The target is a DUF6894 family protein from Rhodospirillales, possibly a single domain of it.

Target sequence: MRRYFFQIHGERGTDDDPGGIALPGHSAAMLQAVTMCAEIGCSDGFHLGFAISVRDERGSVIGRVSVVVAAAILERRDA

Starting minibinder sequence: SKLALMNFHVTFDSPEIKKEAVDAFFELYDEVMEDPSVSDEMKKQIDEVKEEVEEFAKSNETSISFSLLMPALN

Co-folded model of the target and the binder:
């Protein structure tokens, strides 16, 4: 288990993650970042874009996930 | 309901981190495909992502892009 930190970069600035999350390794940390991007991107339906930088305890970036909402598709006949 | 087309771009810092993530993706893929709570439409999209991950695994690239059509939370 190691601690990983998820820094969110959006249009309104950067949101740091001072506490981090204890995870088994790099792949678990990158999955967490993808999951966070999906959850944030779905929460209000319109995002111009944002990114999450994943850092280890040394402050080294291990990876980055960015997402852009390319289109919002409204279901016209939704019951 | 509202759907959002989300374009993801994932960058790994090293080929070692890339390899670990690719291996973990295929383990998760098997679990998702067995989960009856995951819709058939979502499983089809995840199959398309799997094809991208397979090509990524063969390449020397450390970045991959893929798209998902996600339901919005309102």
């Amino acid at each position: 288990m190691r601690r990983y930190f998820f820094q969110i970069h959006g249009e309104r600035g950067t949101d740091d993650d001072p506490g981090g999350i204890a995870l088994p390794g790099h792949s678990a940390a990158m999955l967490q970042a993808v999951t966070m991007c999906a959850e944030i991107g779905c929460s209000d339906g319109f995002h111009l874009g944002f990114a999450i930088s994943v850092r280890d305890e040394r402050g080294s970036v291990i990876g980055r996930v960015s997402v852009v909402v390319a289109a919002a598709i409204l279901e016209r006949r939704d019951a | 309901s509202k759907l959002a087309l989300m374009n993801f771009h994932v960058t790994f810092d090293s080929p070692e981190i890339k390899k670990e993530a690719v291996d973990a993706f295929f383990e998760l893929y098997d679990e998702v495909m067995e989960d009856p709570s995951v819709s058939d439409e979502m499983k089809k999209q995840i199959d398309e992502v799997k094809e991208e991950v397979e090509e990524f695994a063969k390449s020397n690239e450390t970045s991959i892009s893929f798209s998902l059509l996600m339901p919005a939370l309102n």

All structures and binding outcomes here are computer predictions, not laboratory measurements.

The first trial makes Met6Leu/His9Glu in the binder's first strand. Met6 lies against the target's Ala38, Gly41 and Val67, while His9 shares a backbone hydrogen bond with target Ser66. The pair is predicted to improve binding and becomes the working design. Leu6 keeps methionine's partners and adds Val69, and Glu9 keeps the backbone bond, although binder Leu73 loses its packing against target Cys42. Leucine may better fill this hydrophobic space between the target's helix and strand, but the two mutations share the credit.

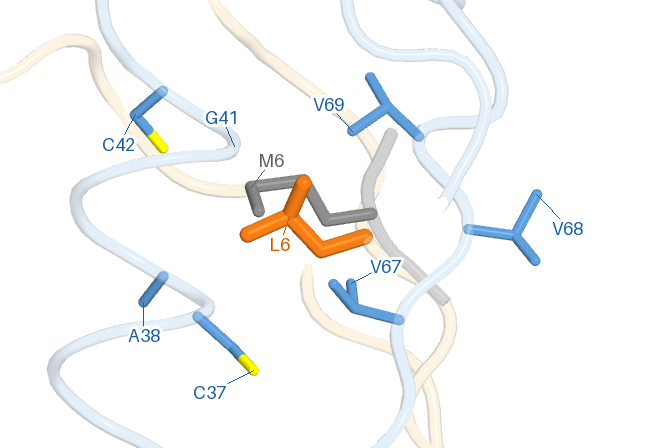
Met6Leu near target Ala38, Gly41, Val67 and Val69, with the old side chain gray, the new one orange and the target's residues blue. Dashes in these pictures mark polar contacts in a single prediction; the description keeps to bonds found in a majority of the models.

Trial 2 makes Leu3Ile/Val10Pro in the same strand. Leu3 only grazes the target's Ala72, Ile73 and Leu74, and Val10 rests on its Val65. Predicted binding is much weaker, and the model cannot place the binder reliably. Proline is the natural suspect, since it lacks an amide hydrogen and distorts strands, though its effect is not isolated.

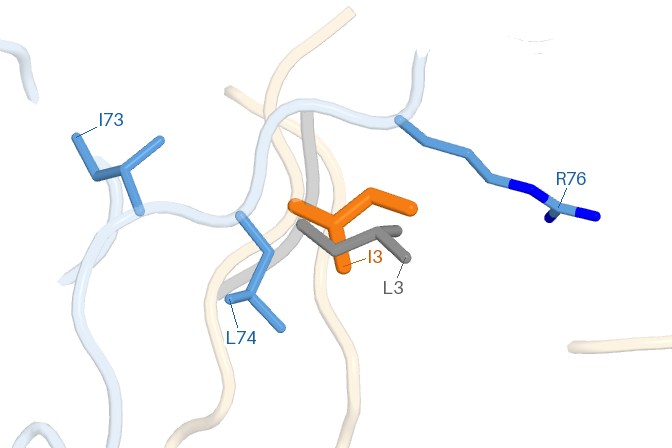
Leu3Ile beside target Ile73, Leu74 and Arg76.

Next comes Leu3Val/Ile17Val, which shortens both the lightly engaged Leu3 and a residue in the binder's first helix that contacts target His26 and Ile62. This variant comes out behind in the prediction. Val3 makes a backbone hydrogen bond to target Ile73, while Val17 keeps His26 but no longer reaches Ile62. That lost hydrophobic contact could explain the cost, though either mutation may contribute.

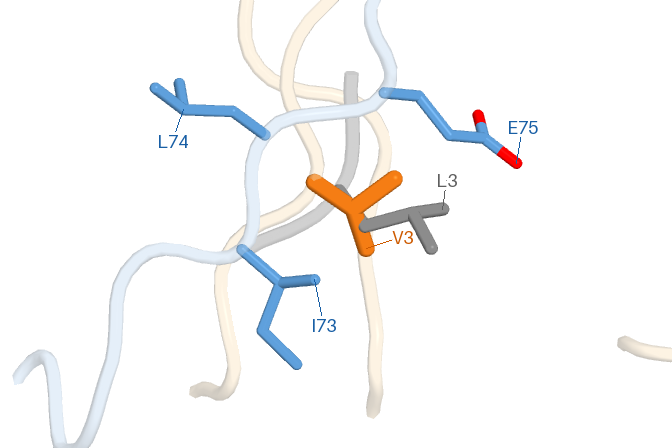
Leu3Val with target Ile73, Leu74 and Glu75.

Trial 4, Val10Ala, trims the binder side chain that sits on target Val65. It is predicted to impair binding severely, and no dependable complex emerges. Alanine offers less hydrophobic surface and favors strands less than valine does, so both packing and backbone shape probably suffer. Losing valine could thus have been enough in the proline variant too.

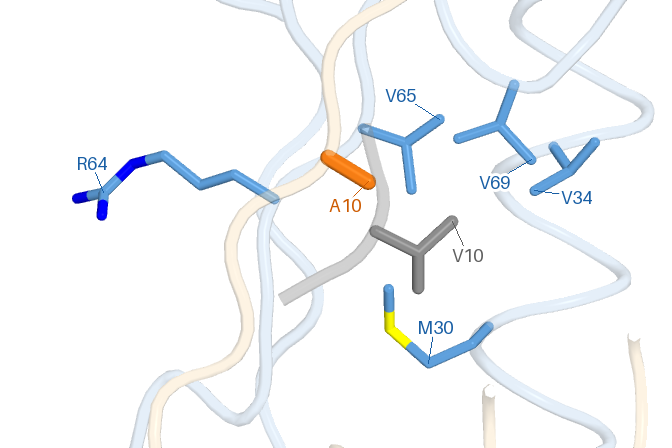
Val10Ala among target Met30, Val34, Arg64 and Val65.

Ala21Phe places an aromatic ring in the binder's first helix, where alanine just brushes target Ser27. The mutation is predicted to be tolerated, with no real gain, and is not carried forward. Phe21 reaches the target's Met30 and Leu31, and binder Leu73 regains its packing with Cys42. There seems to be room for a ring here, but extra contacts do not guarantee a better prediction.

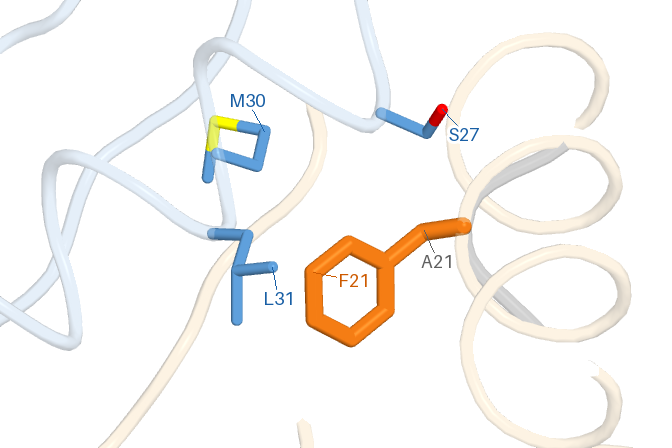
Ala21Phe next to target Ser27, Met30 and Leu31.

Trial 6 is Leu6Ser, at the binder residue nestled among target Ala38, Gly41, Val67 and Val69. The result is a far poorer predicted binder, with no trustworthy placement on the target. A small polar side chain would presumably leave this hydrophobic space unfilled and bury a hydroxyl without a good partner.

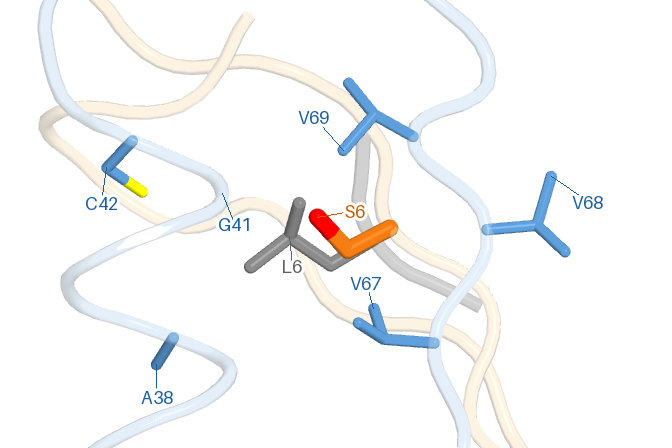
Leu6Ser, superimposed on the earlier design's pose, with target Ala38, Gly41, Val67 and Val69.

Glu9His/Asp13Gln restores the binder's original histidine and alters the loop after the first strand. Glu9 bonds to the backbone of target Ser66, while Asp13 touches Val61 and Ile62 and bonds to the backbone of the latter. Predicted binding is essentially unchanged, and the working design stays. The new residues preserve all these contacts, as might be expected where the hydrogen bonds belong to the main chain. This hints that Leu6 drove the first trial's gain, although Gln13 clouds the comparison.

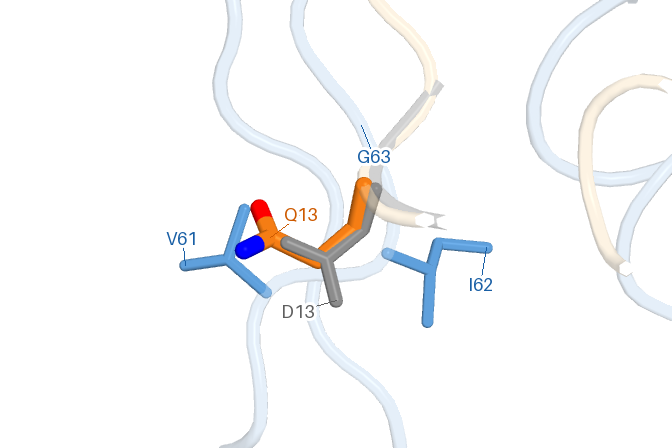
Asp13Gln alongside target Val61, Ile62 and Gly63.

In trial 8, Phe12His changes the ring at the end of the binder's first strand, which leans on target Met30. The prediction puts it far behind and yields no credible binding arrangement. Histidine is smaller and much more polar, and probably cannot reproduce the fit of a phenyl ring against methionine.

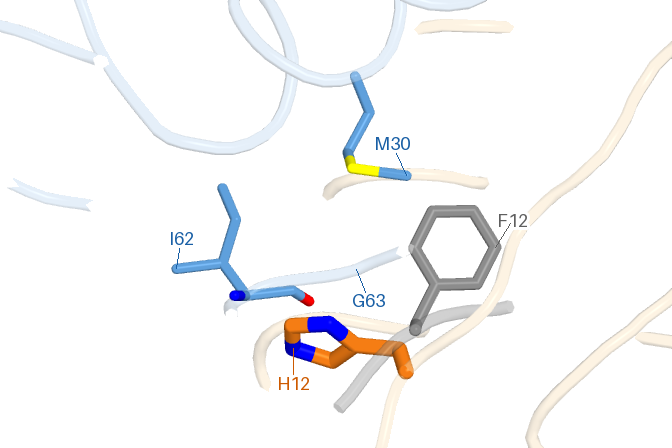
Phe12His, overlaid on the earlier design's pose, near target Met30, Ile62 and Gly63.

Phe8Tyr/Ala21Leu enlarges two binder residues. Phe8 sits among the target's Val34, Cys37, Ala38 and Val67, whereas Ala21 scarcely meets Ser27. Together the mutations are predicted to be highly damaging, and the binder's position becomes uncertain. Since position 21 accepted phenylalanine, the likelier cause is the tyrosine hydroxyl crowding a nonpolar site, but that remains an inference.

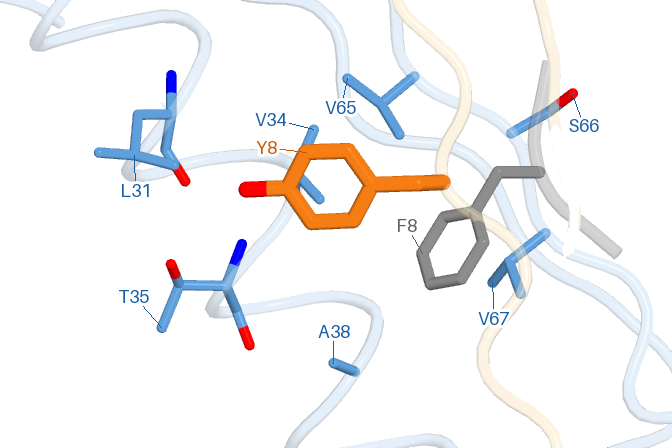
Phe8Tyr, mapped onto the earlier design's pose, with target Leu31, Val34, Ala38 and Val67.

Trial 10, Glu20Arg, reverses a charge on the binder's first helix, where glutamate makes only glancing contact with target His26 and Ser27. Predicted binding is much weaker. Arg20 touches the same residues just as lightly, and some distance away binder Leu6 loses target Val67. The local contacts do not explain so large a drop, though an acid may suit the neighborhood of His26 better than a long cation.

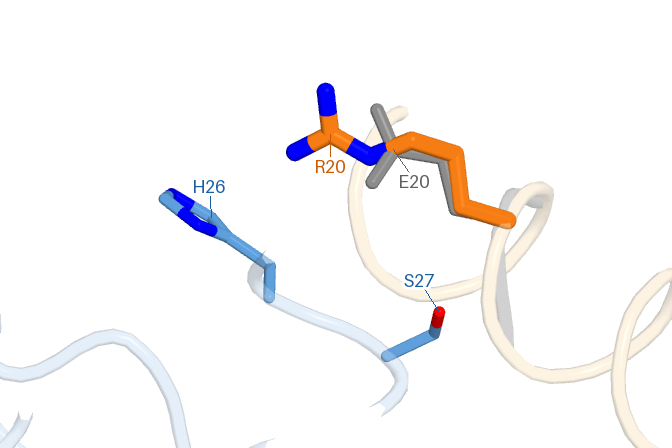
Glu20Arg beside target His26 and Ser27.

Asn7Ile changes a binder strand residue whose backbone pairs with target Val68. This is a poorer predicted binder than the working design. Ile7 keeps the hydrogen bond and gains no packing, so the added hydrophobic surface appears to earn nothing. The contacts leave the loss itself unexplained.

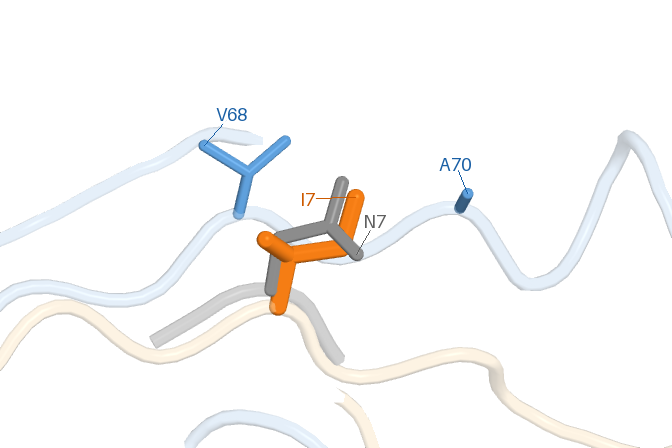
Asn7Ile across from target Val68 and Ala70.

Trial 12 combines Leu6Ala/Phe12Trp, shrinking the binder residue that meets target Ala38, Gly41, Val67 and Val69 and enlarging the one on Met30. The combination is predicted to impair binding greatly, and the model settles on no reliable complex. Alanine probably leaves a cavity, as serine would, and tryptophan may be too bulky. Either could suffice.

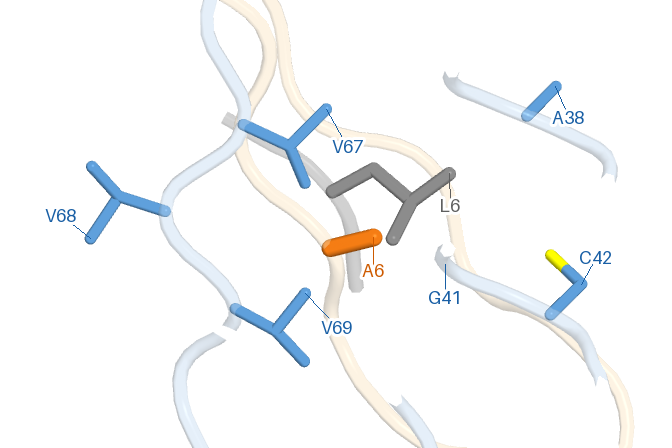
Leu6Ala amid target Ala38, Gly41, Val67 and Val69.

With Thr11Ile, the binder trades a hydroxyl for more hydrocarbon at a residue whose backbone bonds to target Arg64. It comes out behind in the prediction. Ile11 retains the bond and even adds packing against Arg64, so the contacts give no clear cause. As at position 7, the side chain should point away from the hydrophobic face of the strand, where a polar group may be more at home.

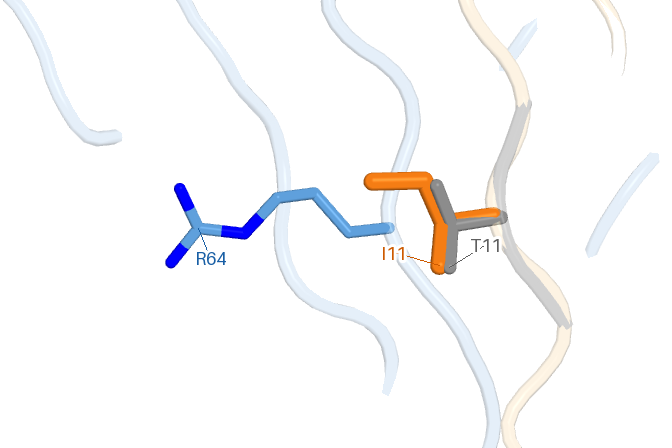
Thr11Ile next to target Arg64.

Trial 14 is Ile17Tyr, at the binder helix position that touches target His26 and Ile62. Predicted binding holds about level, so isoleucine stays. Tyr17 keeps both partners, and binder Met70 picks up target Ala38. Taken with the valine variant, this suggests that reaching Ile62 matters more than the exact shape of the side chain.

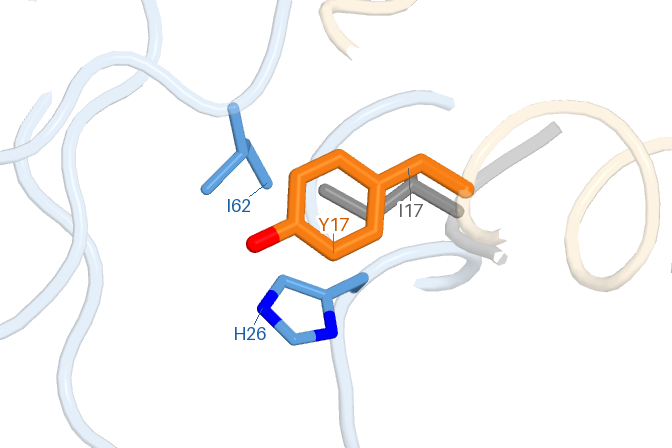
Ile17Tyr with target His26 and Ile62.

Leu6Ile keeps the size of the binder side chain lodged against target Ala38, Gly41, Val67 and Val69 but moves its branch point. The swap is predicted to impair binding. Of those partners Ile6 retains only Gly41, and new contacts from binder Lys2 to target Ile73 and binder Met70 to target Ala38 do not compensate. Branching next to the backbone probably puts the bulk in the wrong place.

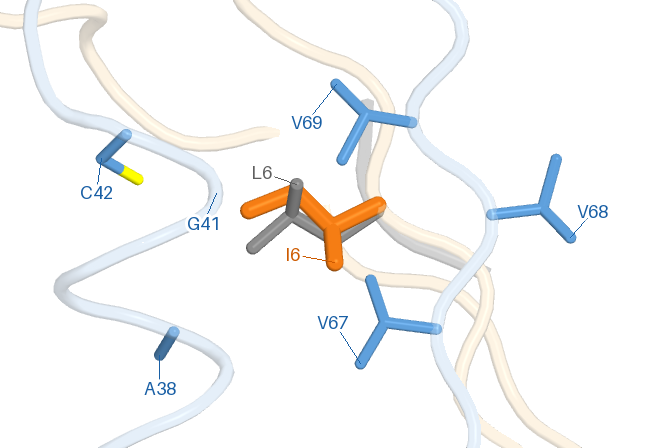
Leu6Ile facing target Ala38, Gly41, Val67 and Val69.

Trial 16, Leu6Val, puts a shorter branched residue into that same space between the target's helix and strand. It falls far behind in the prediction. Val6 merely skims target Cys42, Val67 and Val68, and binder Leu5 loses its packing on target Ala70, although binder Met70 again gains Ala38. The series at position 6 suggests that hydrophobicity must come with reach, which leucine and methionine both supply.

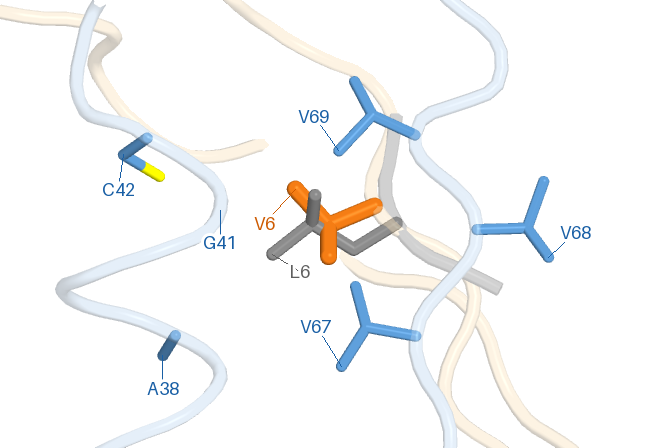
Leu6Val surrounded by target Ala38, Gly41, Cys42, Val67 and Val68.

Met70Leu lies in the binder's second strand, where methionine contacts Cys42 at the end of a target helix. The mutation is predicted to be advantageous and joins the working design. Leu70 has the same partner, so no new contact accounts for the gain. A less flexible side chain may simply settle against the cysteine more readily.

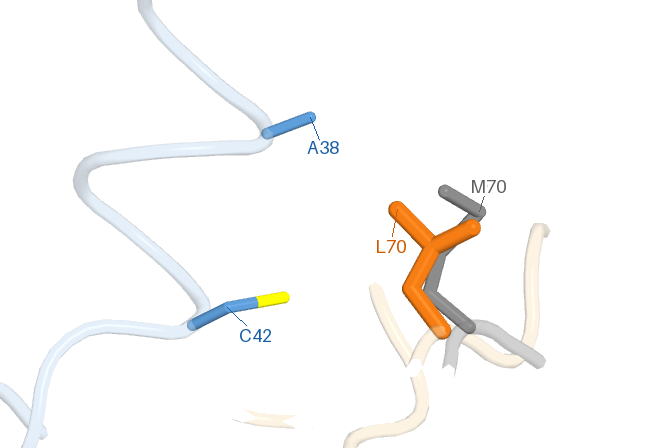
Met70Leu near target Ala38 and Cys42.

Trial 18 makes Ala4Val early in the binder's first strand, where alanine is in slight contact with target Cys42 and Ala71. Predicted binding is stronger, and this mutation is also kept. Val4 itself only brushes Gly41, Val69 and Ala71, but binder Leu73 now packs against target Glu39 and Cys42. The benefit may be indirect, with valine steadying the strand and helping the binder's nearby tail to seat.

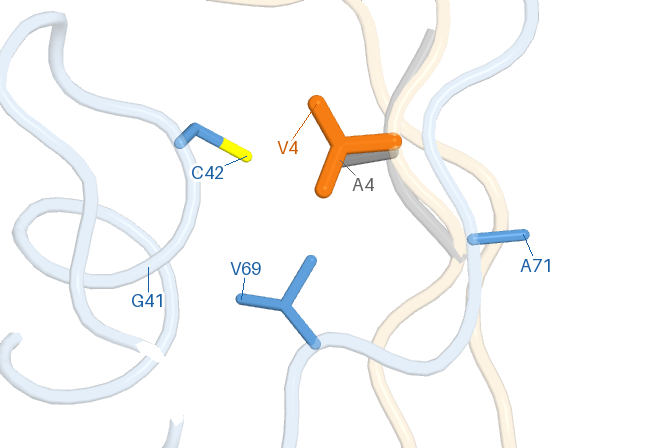
Ala4Val among target Gly41, Cys42, Val69 and Ala71.

Leu5Lys introduces a charge at a binder strand residue that both packs against and forms backbone hydrogen bonds with target Ala70 and Ala71. It makes little difference to predicted binding and is not adopted. Lys5 loses the bond to Ala71 but keeps the other and still lies against both alanines, its aliphatic stem probably standing in for leucine.

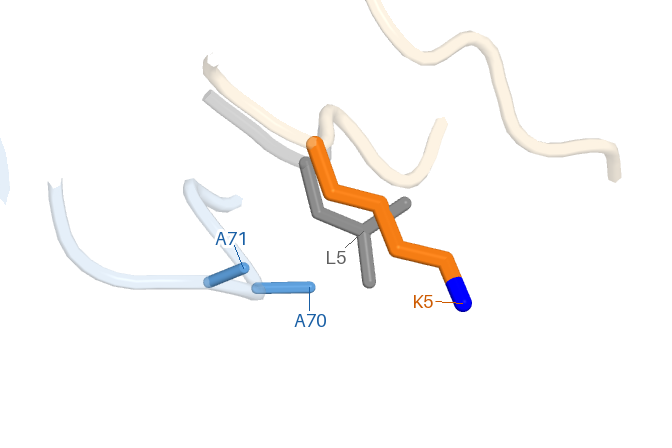
Leu5Lys beside target Ala70 and Ala71.

The best design overall is therefore that of trial 18, carrying Ala4Val/Met6Leu/His9Glu/Met70Leu. It is a far better predicted binder than the starting design, and its interface is modelled with confidence.

Final sequence: SKLVLLNFEVTFDSPEIKKEAVDAFFELYDEVMEDPSVSDEMKKQIDEVKEEVEEFAKSNETSISFSLLLPALN

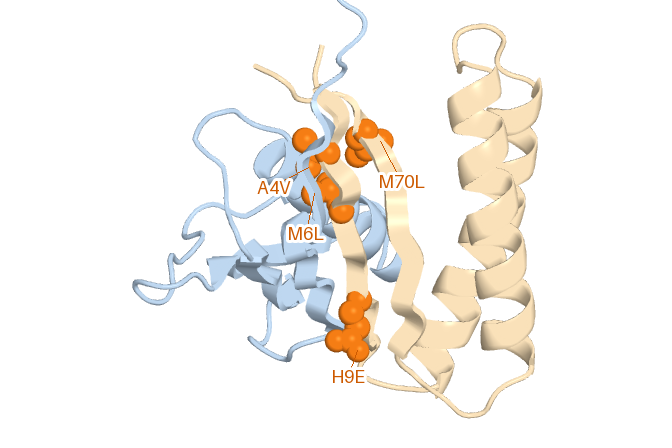
The whole final complex, with the target pale blue, the binder pale orange and the side chains that differ from the start as orange spheres.

For this target, the predictions favor a binder strand that pairs along the exposed strand and adjoining residues from Ile62 to Ile73, using the backbone of binder positions 3, 5, 7, 9, 11 and 13. The intervening side chains form a hydrophobic row with little apparent latitude. Position 6 does best with leucine against target Ala38, Gly41, Val67 and Val69, followed by Phe8 against Val34, Cys37, Ala38 and Val67, Val10 on Val65, and Phe12 on Met30. Valine is preferred to alanine at position 4.

Around that row, the predictions favor leucine at binder position 70 on target Cys42, with binder Leu73 beside it and binder Leu28 on target Leu31. Position 17 seems to need enough length to reach target Ile62, and position 20 prefers glutamate, which hydrogen-bonds to target His26 in the final model. Positions 5, 9, 13 and 21 look more forgiving. The changes to avoid are small, polar or beta-branched residues at 6, alanine at 10, histidine at 12, arginine at 20 and isoleucine in place of the polar residues at 7 and 11. Tyrosine at 8, proline at 10 and tryptophan at 12 are suspect too, though each is seen only alongside another mutation.